User: Which surface does this minibinder cover on its target, a DUF4738 domain-containing protein from Flavobacteriaceae?

Target: MFSFKKHLPLLFLLLAIALSSCDGRDKKHRTTQQDLIENKALDTFSDVVTYFPEKYTQVVTDTILSNGFEVKINTSTDMKNSVLNAFKVDTTNHKHYYRDLISKIEVSKNGQIILSEVIGKPFFLKFDNTLEDYFKISNLTGVWLDEKSALTKDEIFIYILFNKPETDYSYLYKMIINNQGEYSIKEIEEVD

Starting binder: MEDISFEAAAAMDEEEIEELLSQLDNPNRFYYYILDSADDVSDSSDIERLQRIFFRYIFRRRRR

In silico complex, binder last:
């Protein structure tokens, strides 16, 4: 059925003009370009901006082990540094700002402080600059004491996790601390 | 996330938390909800436990 075939070129031409106008409406139209510029400003006002976390947070844990170790971990937000994840749902722009964290650890043995360290990106970059690109898109996500530390006489284990927000792209480190406050750090592939 | 109180989340076992996380579009929202709740919680042991469950979940997902 192609009787509309003779009318179709005219109709498609008119539709093509209208459809071209849909996307930039002849792109050279000042009104369309002005609308796009103003809509960019309006899109900014209509953006959904979310911070994770929203406010300054501080979590302090203090674990006293029967082997004479005491581990204090103070993890807090860096309110000046974030990783952005931006995406669109339908016509709405979402901007998720994931705030970086800093963790201060203090380890005592038999009532004496044997280690005090600040865990974060600068700590790792100091000795391994190959992490620089990863640290542009990821954050410190957690620092925690391994429960198995209670089963030892002369060492404890602290896990350090970096993660790219909203993904499973992560690096996990194990920090091993002895009675003298000496430590080593290694990347691990499995938590046990 | 707003539908679950911190007290309700703290009472869940690890398998229940993992099931909750698997149903979220963005499981990181659970973790950041924990962080935002930290100032209102008098006992940090619940915070630490929930954080550890989340950290294990994220890392295990990396390997799958």
């Amino acid at each position: 059925m192609f009787s509309f075939k003779k009318h179709l070129p005219l109709l498609f031409l008119l539709l093509a003009i209208a459809l071209s106008s849909c996307d930039g409406r002849d792109k050279k139209h000042r009104t369309t370009q002005q609308d796009l510029i103003e809509n960019k400003a309006l899109d900014t006002f209509s953006d959904v901006v979310t911070y994770f976390p929203e406010k300054y947070t501080q979590v302090v844990t203090d674990t006293i082990l029967s082997n004479g170790f005491e581990v204090k971990i103070n993890t807090s937000t860096d309110m000046k540094n974030s990783v952005l994840n931006a995406f669109k749902v339908d016509t709405t722009n979402h901007k998720h700002y994931y705030r970086d964290l800093i963790s201060k650890i203090e380890v005592s043995k038999n009532g004496q402080i044997i280690l005090s360290e600040v865990i974060g990106k600068p700590f790792f970059l100091k000795f391994d600059n190959t992490l620089e690109d990863y640290f542009k898109i990821s954050n410190l996500t957690g620092v925690w004491l391994d429960e198995k530390s209670a089963l030892t006489k002369d060492e404890i284990f602290i896990y350090i996790l970096f993660n790219k927000p909203e993904t499973d792209y992560s690096y996990l480190y194990k920090m091993i601390i002895n009675n003298q406050g000496e430590y080593s750090i290694k990347e691990i592939e499995e938590v046990d | 996330m707003e539908d679950i109180s911190f007290e309700a989340a703290a009472a869940m076992d690890e398998e229940e938390i993992e099931e909750l996380l698997s149903q979220l579009d963005n499981p990181n929202r659970f973790y950041y909800y924990i962080l935002d709740s930290a100032d209102d919680v008098s006992d940090s042991s619940d915070i630490e436990r929930l954080q550890r469950i989340f950290f294990r979940y994220i890392f295990r997902r990396r390997r799958r």

Advisor: It covers a patch of strands and adjoining loops, mainly with its third and fourth helices. Helix 3 meets target Phe52, Pro53 and Tyr98, while helix 4 reaches target Val59, Trp144 and Leu172. All structures and binding outcomes here are computed, with no experiment behind them. I label target residues as such; the rest are the binder's.

User: Arg29, in helix 3, rests against target Phe52. Is this binder improved by Arg29Ile?

Advisor: It appears not; predicted binding hardly changes. The binder shifts, but isoleucine still meets target Phe52, suggesting that this contact needs no charge. The starting design remains the incumbent, the best so far and the basis for each variant.

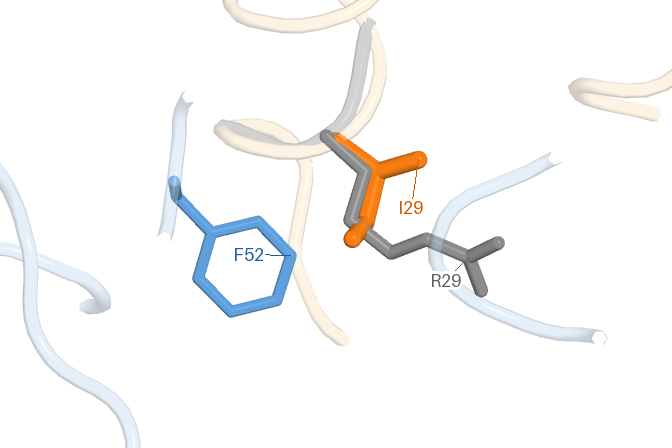
Arg29Ile beside target Phe52, with the old side chain gray, the new one orange and target residues blue. Here and below, any dashes link polar atoms that lie close in one sampled model; the discussion ignores those that don't recur across predictions.

User: Ile34, in helix 3, has no steady target contact. True or false: Ile34Leu strengthens binding.

Advisor: False; predicted binding is essentially unchanged. Leucine finds no partner either, probably making this a neutral exchange of similar side chains. Ile34 stays.

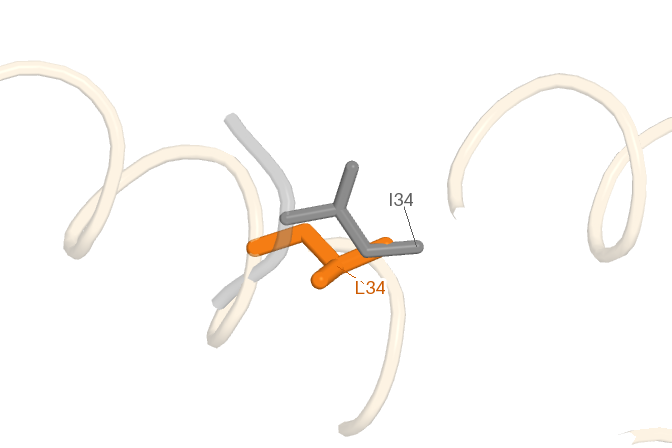
Ile34Leu, with no target residue near enough to show.

User: Asp39 in helix 3 grazes target Tyr56 and Gln58, loop residue Ser44 grazes target Val60, and Arg56 in helix 4 just reaches target Glu147. How does Asp39Ala/Ser44Gln/Arg56Leu compare with the incumbent?

Advisor: It is predicted to outperform it and becomes the incumbent. Ala39 sits against target Lys55, Gln44 hydrogen-bonds to the backbone of target Gln58 and Val60, and Leu56 has no steady partner. Asp40 also gains a salt bridge to target Lys55, and Arg62 a hydrogen bond to the backbone of target Glu189. Glutamine's longer reach plausibly helps, but no replacement can be credited alone.

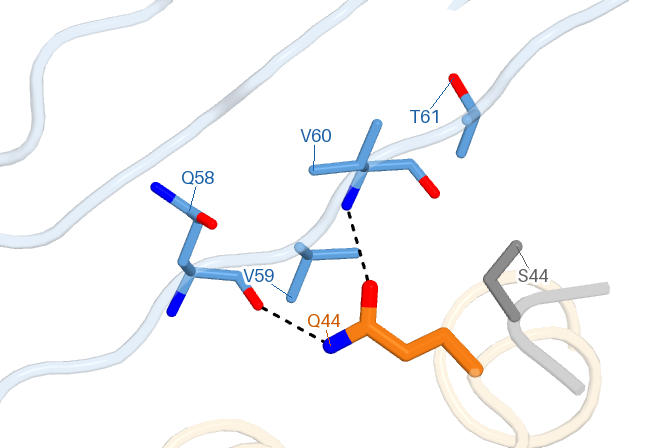
Ser44Gln beside target Gln58, Val59, Val60 and Thr61.

User: Arg29 now lacks a steady contact, Leu35 in helix 3 leans on target Pro53, and Phe59 in helix 4 lies against target Leu172 and Glu189 through Val191. Is binding preserved in Arg29Gly/Leu35Ala/Phe59Tyr?

Advisor: No, predicted binding is reduced. The binder shifts, Gly29 has no partner, Ala35 only brushes target Pro53 and Thr57, and Tyr59 keeps just target Leu172. Lost packing is a likely cause, and glycine may also loosen the helix.

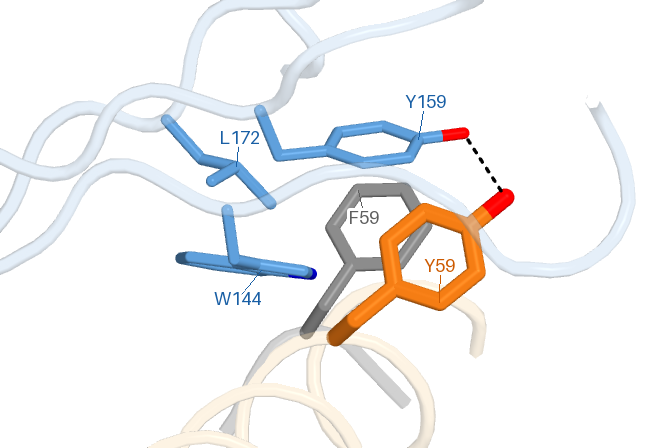
Phe59Tyr with target Trp144, Tyr159 and Leu172.

User: Ala39 touches target Lys55, Arg52 in helix 4 forms a salt bridge with target Glu147, and Arg63 in the tail skims target Asp168. Would Ala39His/Arg52Phe/Arg63Asn make binding drop?

Advisor: Yes, it is predicted to drop. Phe52 of the binder lies against target Trp144 but cannot pair with a charge, His39 scarcely reaches target Lys55, and Asn63 has no lasting contact. The new packing may not repay the lost salt bridge.

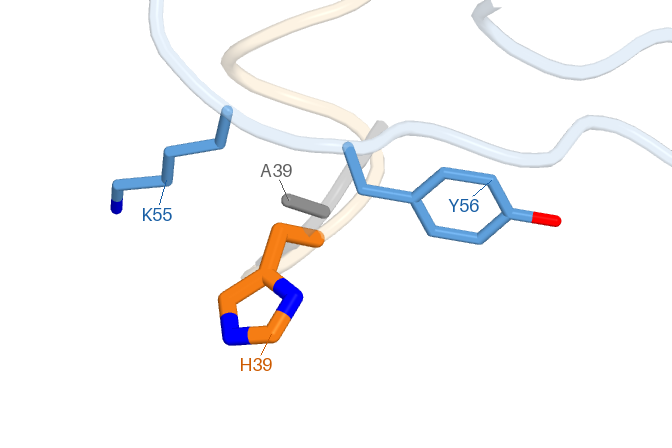
Ala39His near target Lys55 and Tyr56.

User: Leu35 meets target Pro53, Ile47 in helix 4 meets target Val59, and Arg52 pairs with target Glu147. I need a binder at least as good as the incumbent. Does Leu35Ser/Ile47His/Arg52Ile clear that bar?

Advisor: No, it is predicted to fall short. His47 retains target Val59 and Ile52 touches target Trp144, but Ser35 disengages, the binder moves, and Tyr31 loses its hold on target Thr141. Giving up both a nonpolar contact and a salt bridge probably contributes.

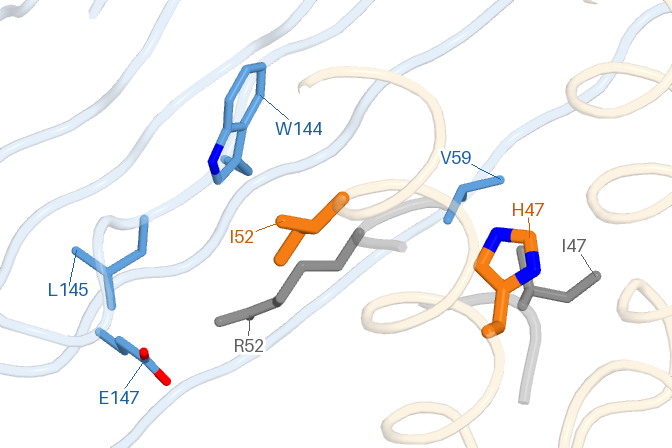
Arg52Ile and Ile47His with target Val59, Trp144 and Glu147.

User: In helix 3, Asn28 hydrogen-bonds to target Asn163 and Asp40 pairs with target Lys55. Phe55, in helix 4, covers target Thr141, Gly142 and Trp144. Does Asn28Val/Asp40Leu/Phe55Tyr improve the binder?

Advisor: It appears not; predicted binding worsens. Tyr55 keeps the ring's contacts, but Val28 and Leu40 cannot make the old polar links, and Leu35 slips off target Pro53. Those losses seem the likelier cause.

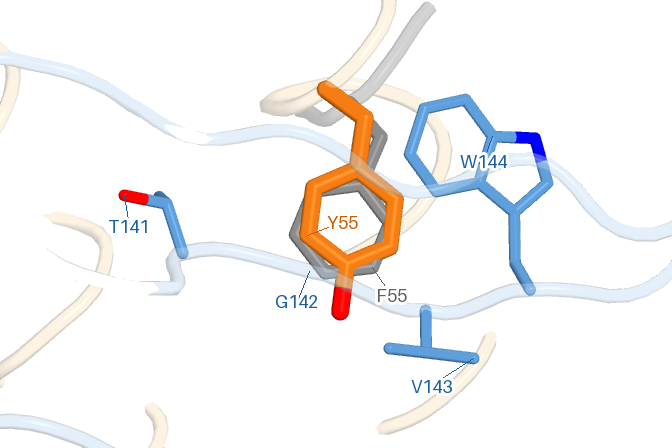
Phe55Tyr against target Thr141, Gly142, Val143 and Trp144.

User: Leu35 contacts target Pro53, Gln51 in helix 4 contacts target Val59, and terminal Arg64 pairs with target Glu189. True or false: Leu35Tyr/Gln51Ile/Arg64His strengthens binding.

Advisor: False; modelled binding gets weaker. Tyr35 makes a backbone hydrogen bond with target Thr57 and touches target Leu101, but Ile51 and His64 lose their partners. The links from Asp40 to target Lys55 and from Arg62 to target Glu189 also go, so the losses apparently outweigh the gains.

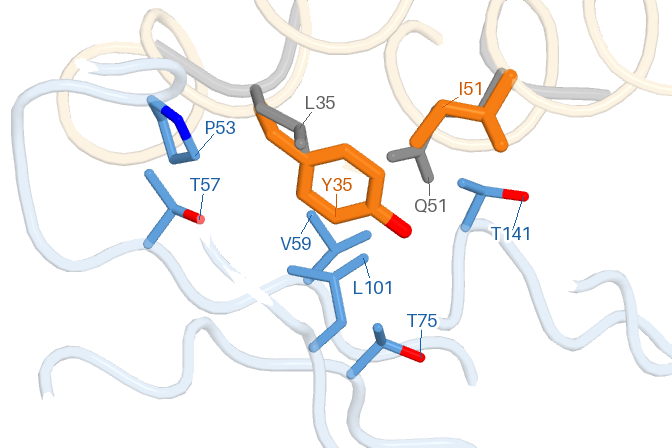
Leu35Tyr and Gln51Ile with target Pro53, Thr57, Val59 and Leu101.

User: Tyr32, in helix 3, nestles against target Phe52 and Tyr98, Ala39 meets target Lys55, and Ile58 in helix 4 grazes target Leu161. Evaluate Tyr32Met/Ala39Val/Ile58Thr against the incumbent.

Advisor: It is expected to underperform. Met32 keeps target Phe52 but loses target Tyr98, and Thr58 has no steady contact. Val39 still meets target Lys55, though Asp40's salt bridge disappears. A ring at position 32 may span the two target aromatics better than a flexible chain.

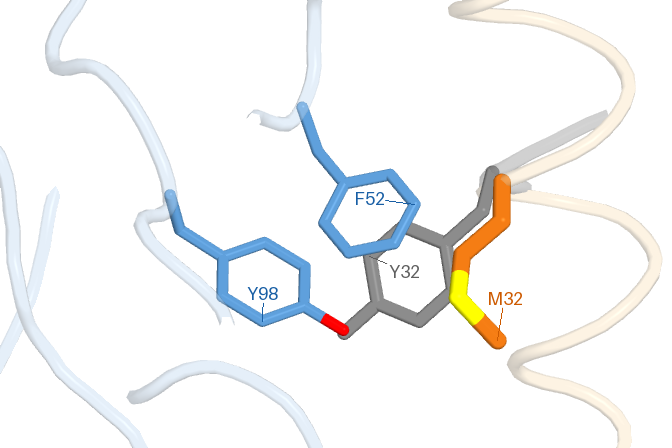
Tyr32Met beside target Phe52 and Tyr98.

User: Asp36, in helix 3, touches target Pro53 and hydrogen-bonds to the backbone of target Glu54 and Lys55. Tyr32 has its aromatic partners and Arg52 its salt bridge. Is binding preserved in Tyr32Phe/Asp36Val/Arg52Trp?

Advisor: No, predicted binding is greatly reduced. The binder cannot be placed reliably, so there are no new contacts to explain the result. Removing polar anchors from both helices is one possible cause.

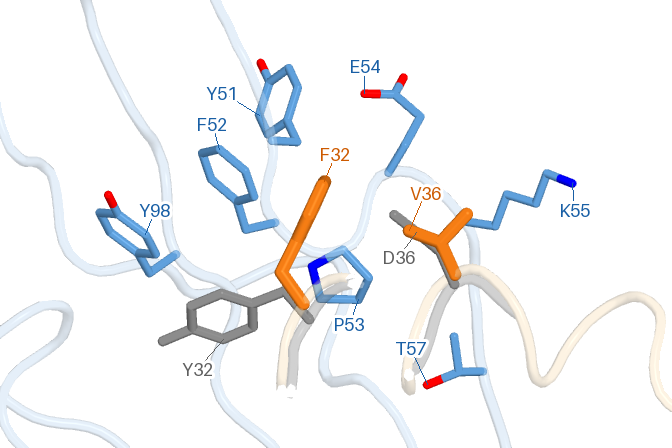
Tyr32Phe and Asp36Val, overlaid on the incumbent's pose, near target Phe52, Pro53, Glu54, Lys55 and Tyr98.

User: Phe55 lies over target Thr141, Gly142 and Trp144. Assume Phe55Tyr is introduced alone. Does binding drop?

Advisor: No, it is predicted to stay level, and Phe55 remains. Tyrosine keeps the packing and adds a hydrogen bond to the backbone of target Thr141, perhaps only repaying the cost of taking its hydroxyl out of water. This points to Asn28Val, Asp40Leu or both as the trouble in the earlier combination.

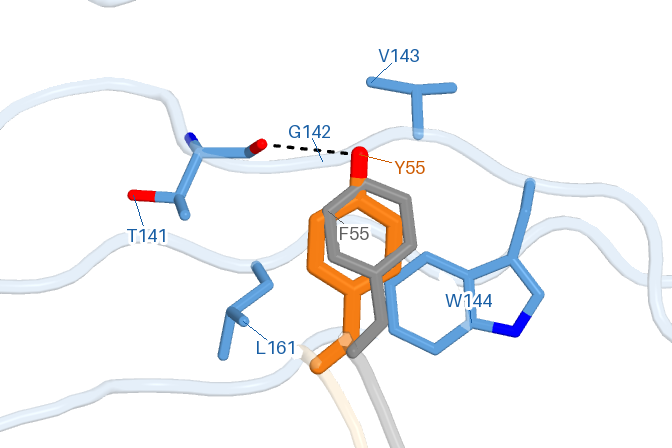
Phe55Tyr with target Thr141, Gly142, Trp144 and Leu161.

User: Ile58 only brushes target Leu161. Is Ile58Leu at least as good as the incumbent?

Advisor: Yes, it matches it in the predictions, without displacing it. Leu58 reaches target Asn163 and Asp168, while Asn28 trades its hydrogen bond with target Asn163 for one to the backbone of target Thr167. The rearrangement seems to bring no net gain.

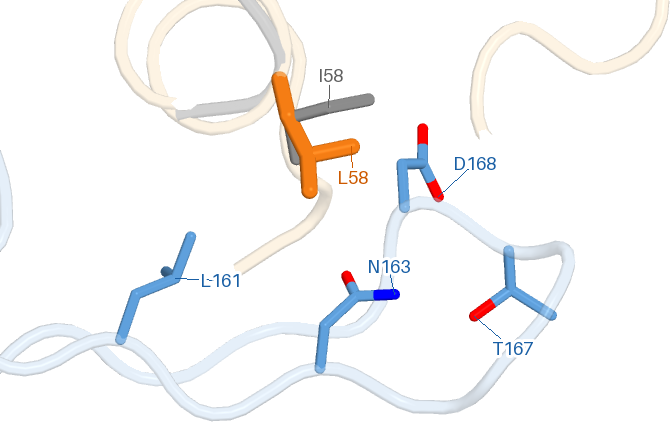
Ile58Leu among target Leu161, Asn163, Thr167 and Asp168.

User: Asp36 sits on target Pro53 and holds the backbone of target Glu54 and Lys55. Is the binder improved by Asp36Leu?

Advisor: It appears not; computed binding worsens. Leu36 still touches target Pro53, but the hydrogen bonds vanish and Leu35 loses that proline. This target loop probably needs an acceptor for its backbone NH groups, which neither leucine nor the earlier valine offers.

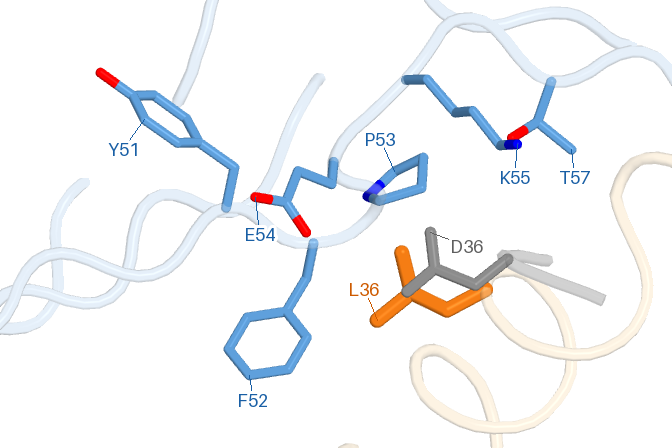
Asp36Leu beside target Pro53, Glu54 and Lys55.

User: Leu35 rests on target Pro53, Gln44 bonds to the backbone of target Gln58 and Val60, and Phe59 covers target Leu172 and Glu189 through Val191. True or false: Leu35Ala/Gln44Asn/Phe59His strengthens binding.

Advisor: False; predicted binding weakens. The binder shifts, Ala35 loses contact, and the shorter Asn44 touches target Val59 without the backbone bonds. His59 meets target Tyr171 and Leu172 and hydrogen-bonds to target Ser170 and the backbone of target Glu189, apparently too little compensation.

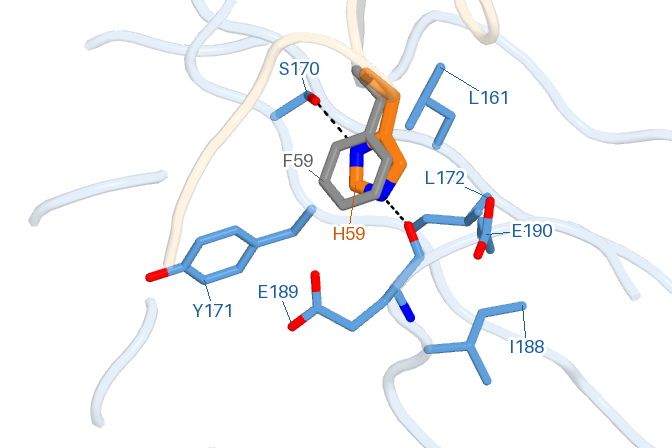
Phe59His with target Ser170, Tyr171, Leu172 and Glu189.

User: Tyr32 contacts target Phe52 and Tyr98, Ile58 skims target Leu161, and Phe59 occupies its patch around target Leu172. How does Tyr32Phe/Ile58Leu/Phe59Tyr compare with the incumbent?

Advisor: It is predicted to underperform. Both rings keep their partners, binder Phe32 adds target Pro53, and Leu58 makes only glancing contacts. Tyr59 gains a hydrogen bond to the backbone of target Glu189 as Arg62 loses its own. These contacts do not explain the decline well, though Ile58Leu's neutrality alone casts suspicion on the ring replacements.

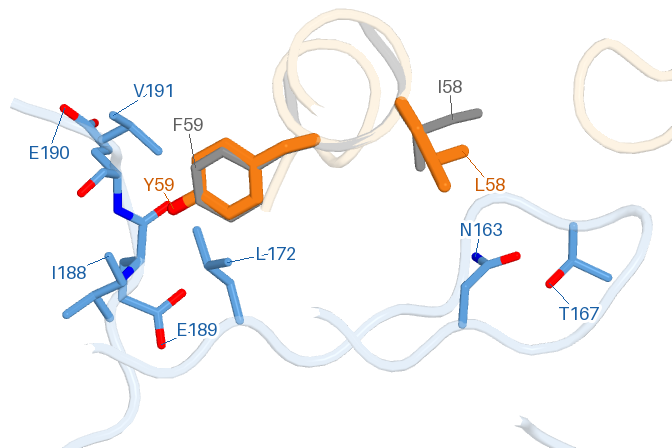
Phe59Tyr and Ile58Leu near target Asn163, Leu172, Glu189 and Val191.

User: Glu48, in helix 4, lies against target Thr61. Is binding preserved in Glu48Arg?

Advisor: Preserved and greatly improved, according to the prediction, so this becomes the incumbent. Arg48 keeps target Thr61 and hydrogen-bonds to the backbone of target Val60. Elsewhere, Ile58 gains target Asp168, Phe59 gains target Leu161, and Asn28 switches from target Asn163 to the backbone of target Thr167. Arginine probably helps because it can donate to a backbone carbonyl, which glutamate cannot.

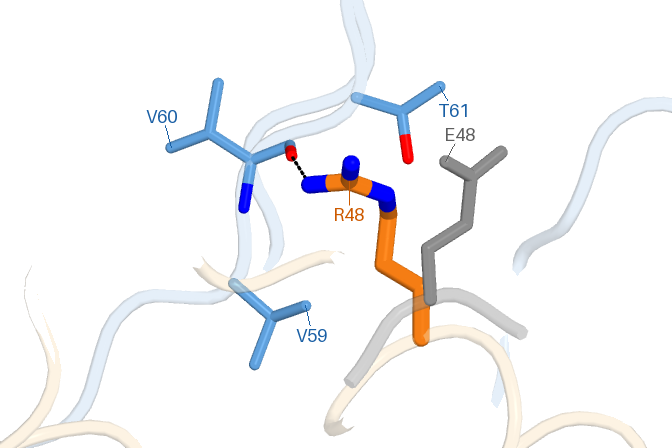
Glu48Arg beside target Val59, Val60 and Thr61.

User: Which design is best overall, and what does this target want?

Advisor: The best carries Asp39Ala/Ser44Gln/Glu48Arg/Arg56Leu. Its interface is confidently modelled, and it is predicted to bind far better than the start.

Final binder: MEDISFEAAAAMDEEEIEELLSQLDNPNRFYYYILDSAADVSDQSDIRRLQRIFFLYIFRRRRR

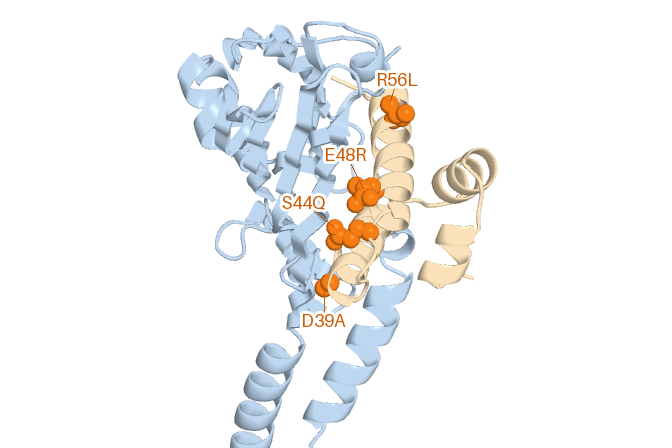
The final complex, with the target pale blue, the binder pale orange and side chains that differ from the start as orange spheres.

The predictions favor polar side chains that reach the target's exposed backbone. Single replacements support arginine at 48, bonding to target Val60, and aspartate at 36, bonding to target Glu54 and Lys55. Glutamine at 44 fits this theme, though its benefit is inseparable from Ala39 and Leu56.

For packing, they favor Tyr32 against target Phe52 and Tyr98, Leu35 on target Pro53, phenylalanine or tyrosine at 55 over target Trp144, and Phe59 against target Leu172. Around these, Asp40 and Arg52 pair with target Lys55 and Glu147. The evidence for positions 32, 35, 40, 52 and 59 comes only from combined replacements, so it is less certain.

The predictions argue against trading polar anchors for hydrophobic side chains, shrinking Leu35 or making position 59 more polar. Conservative replacements at 34, 55 and 58 appear tolerated, but even those that add contacts bring no predicted gain.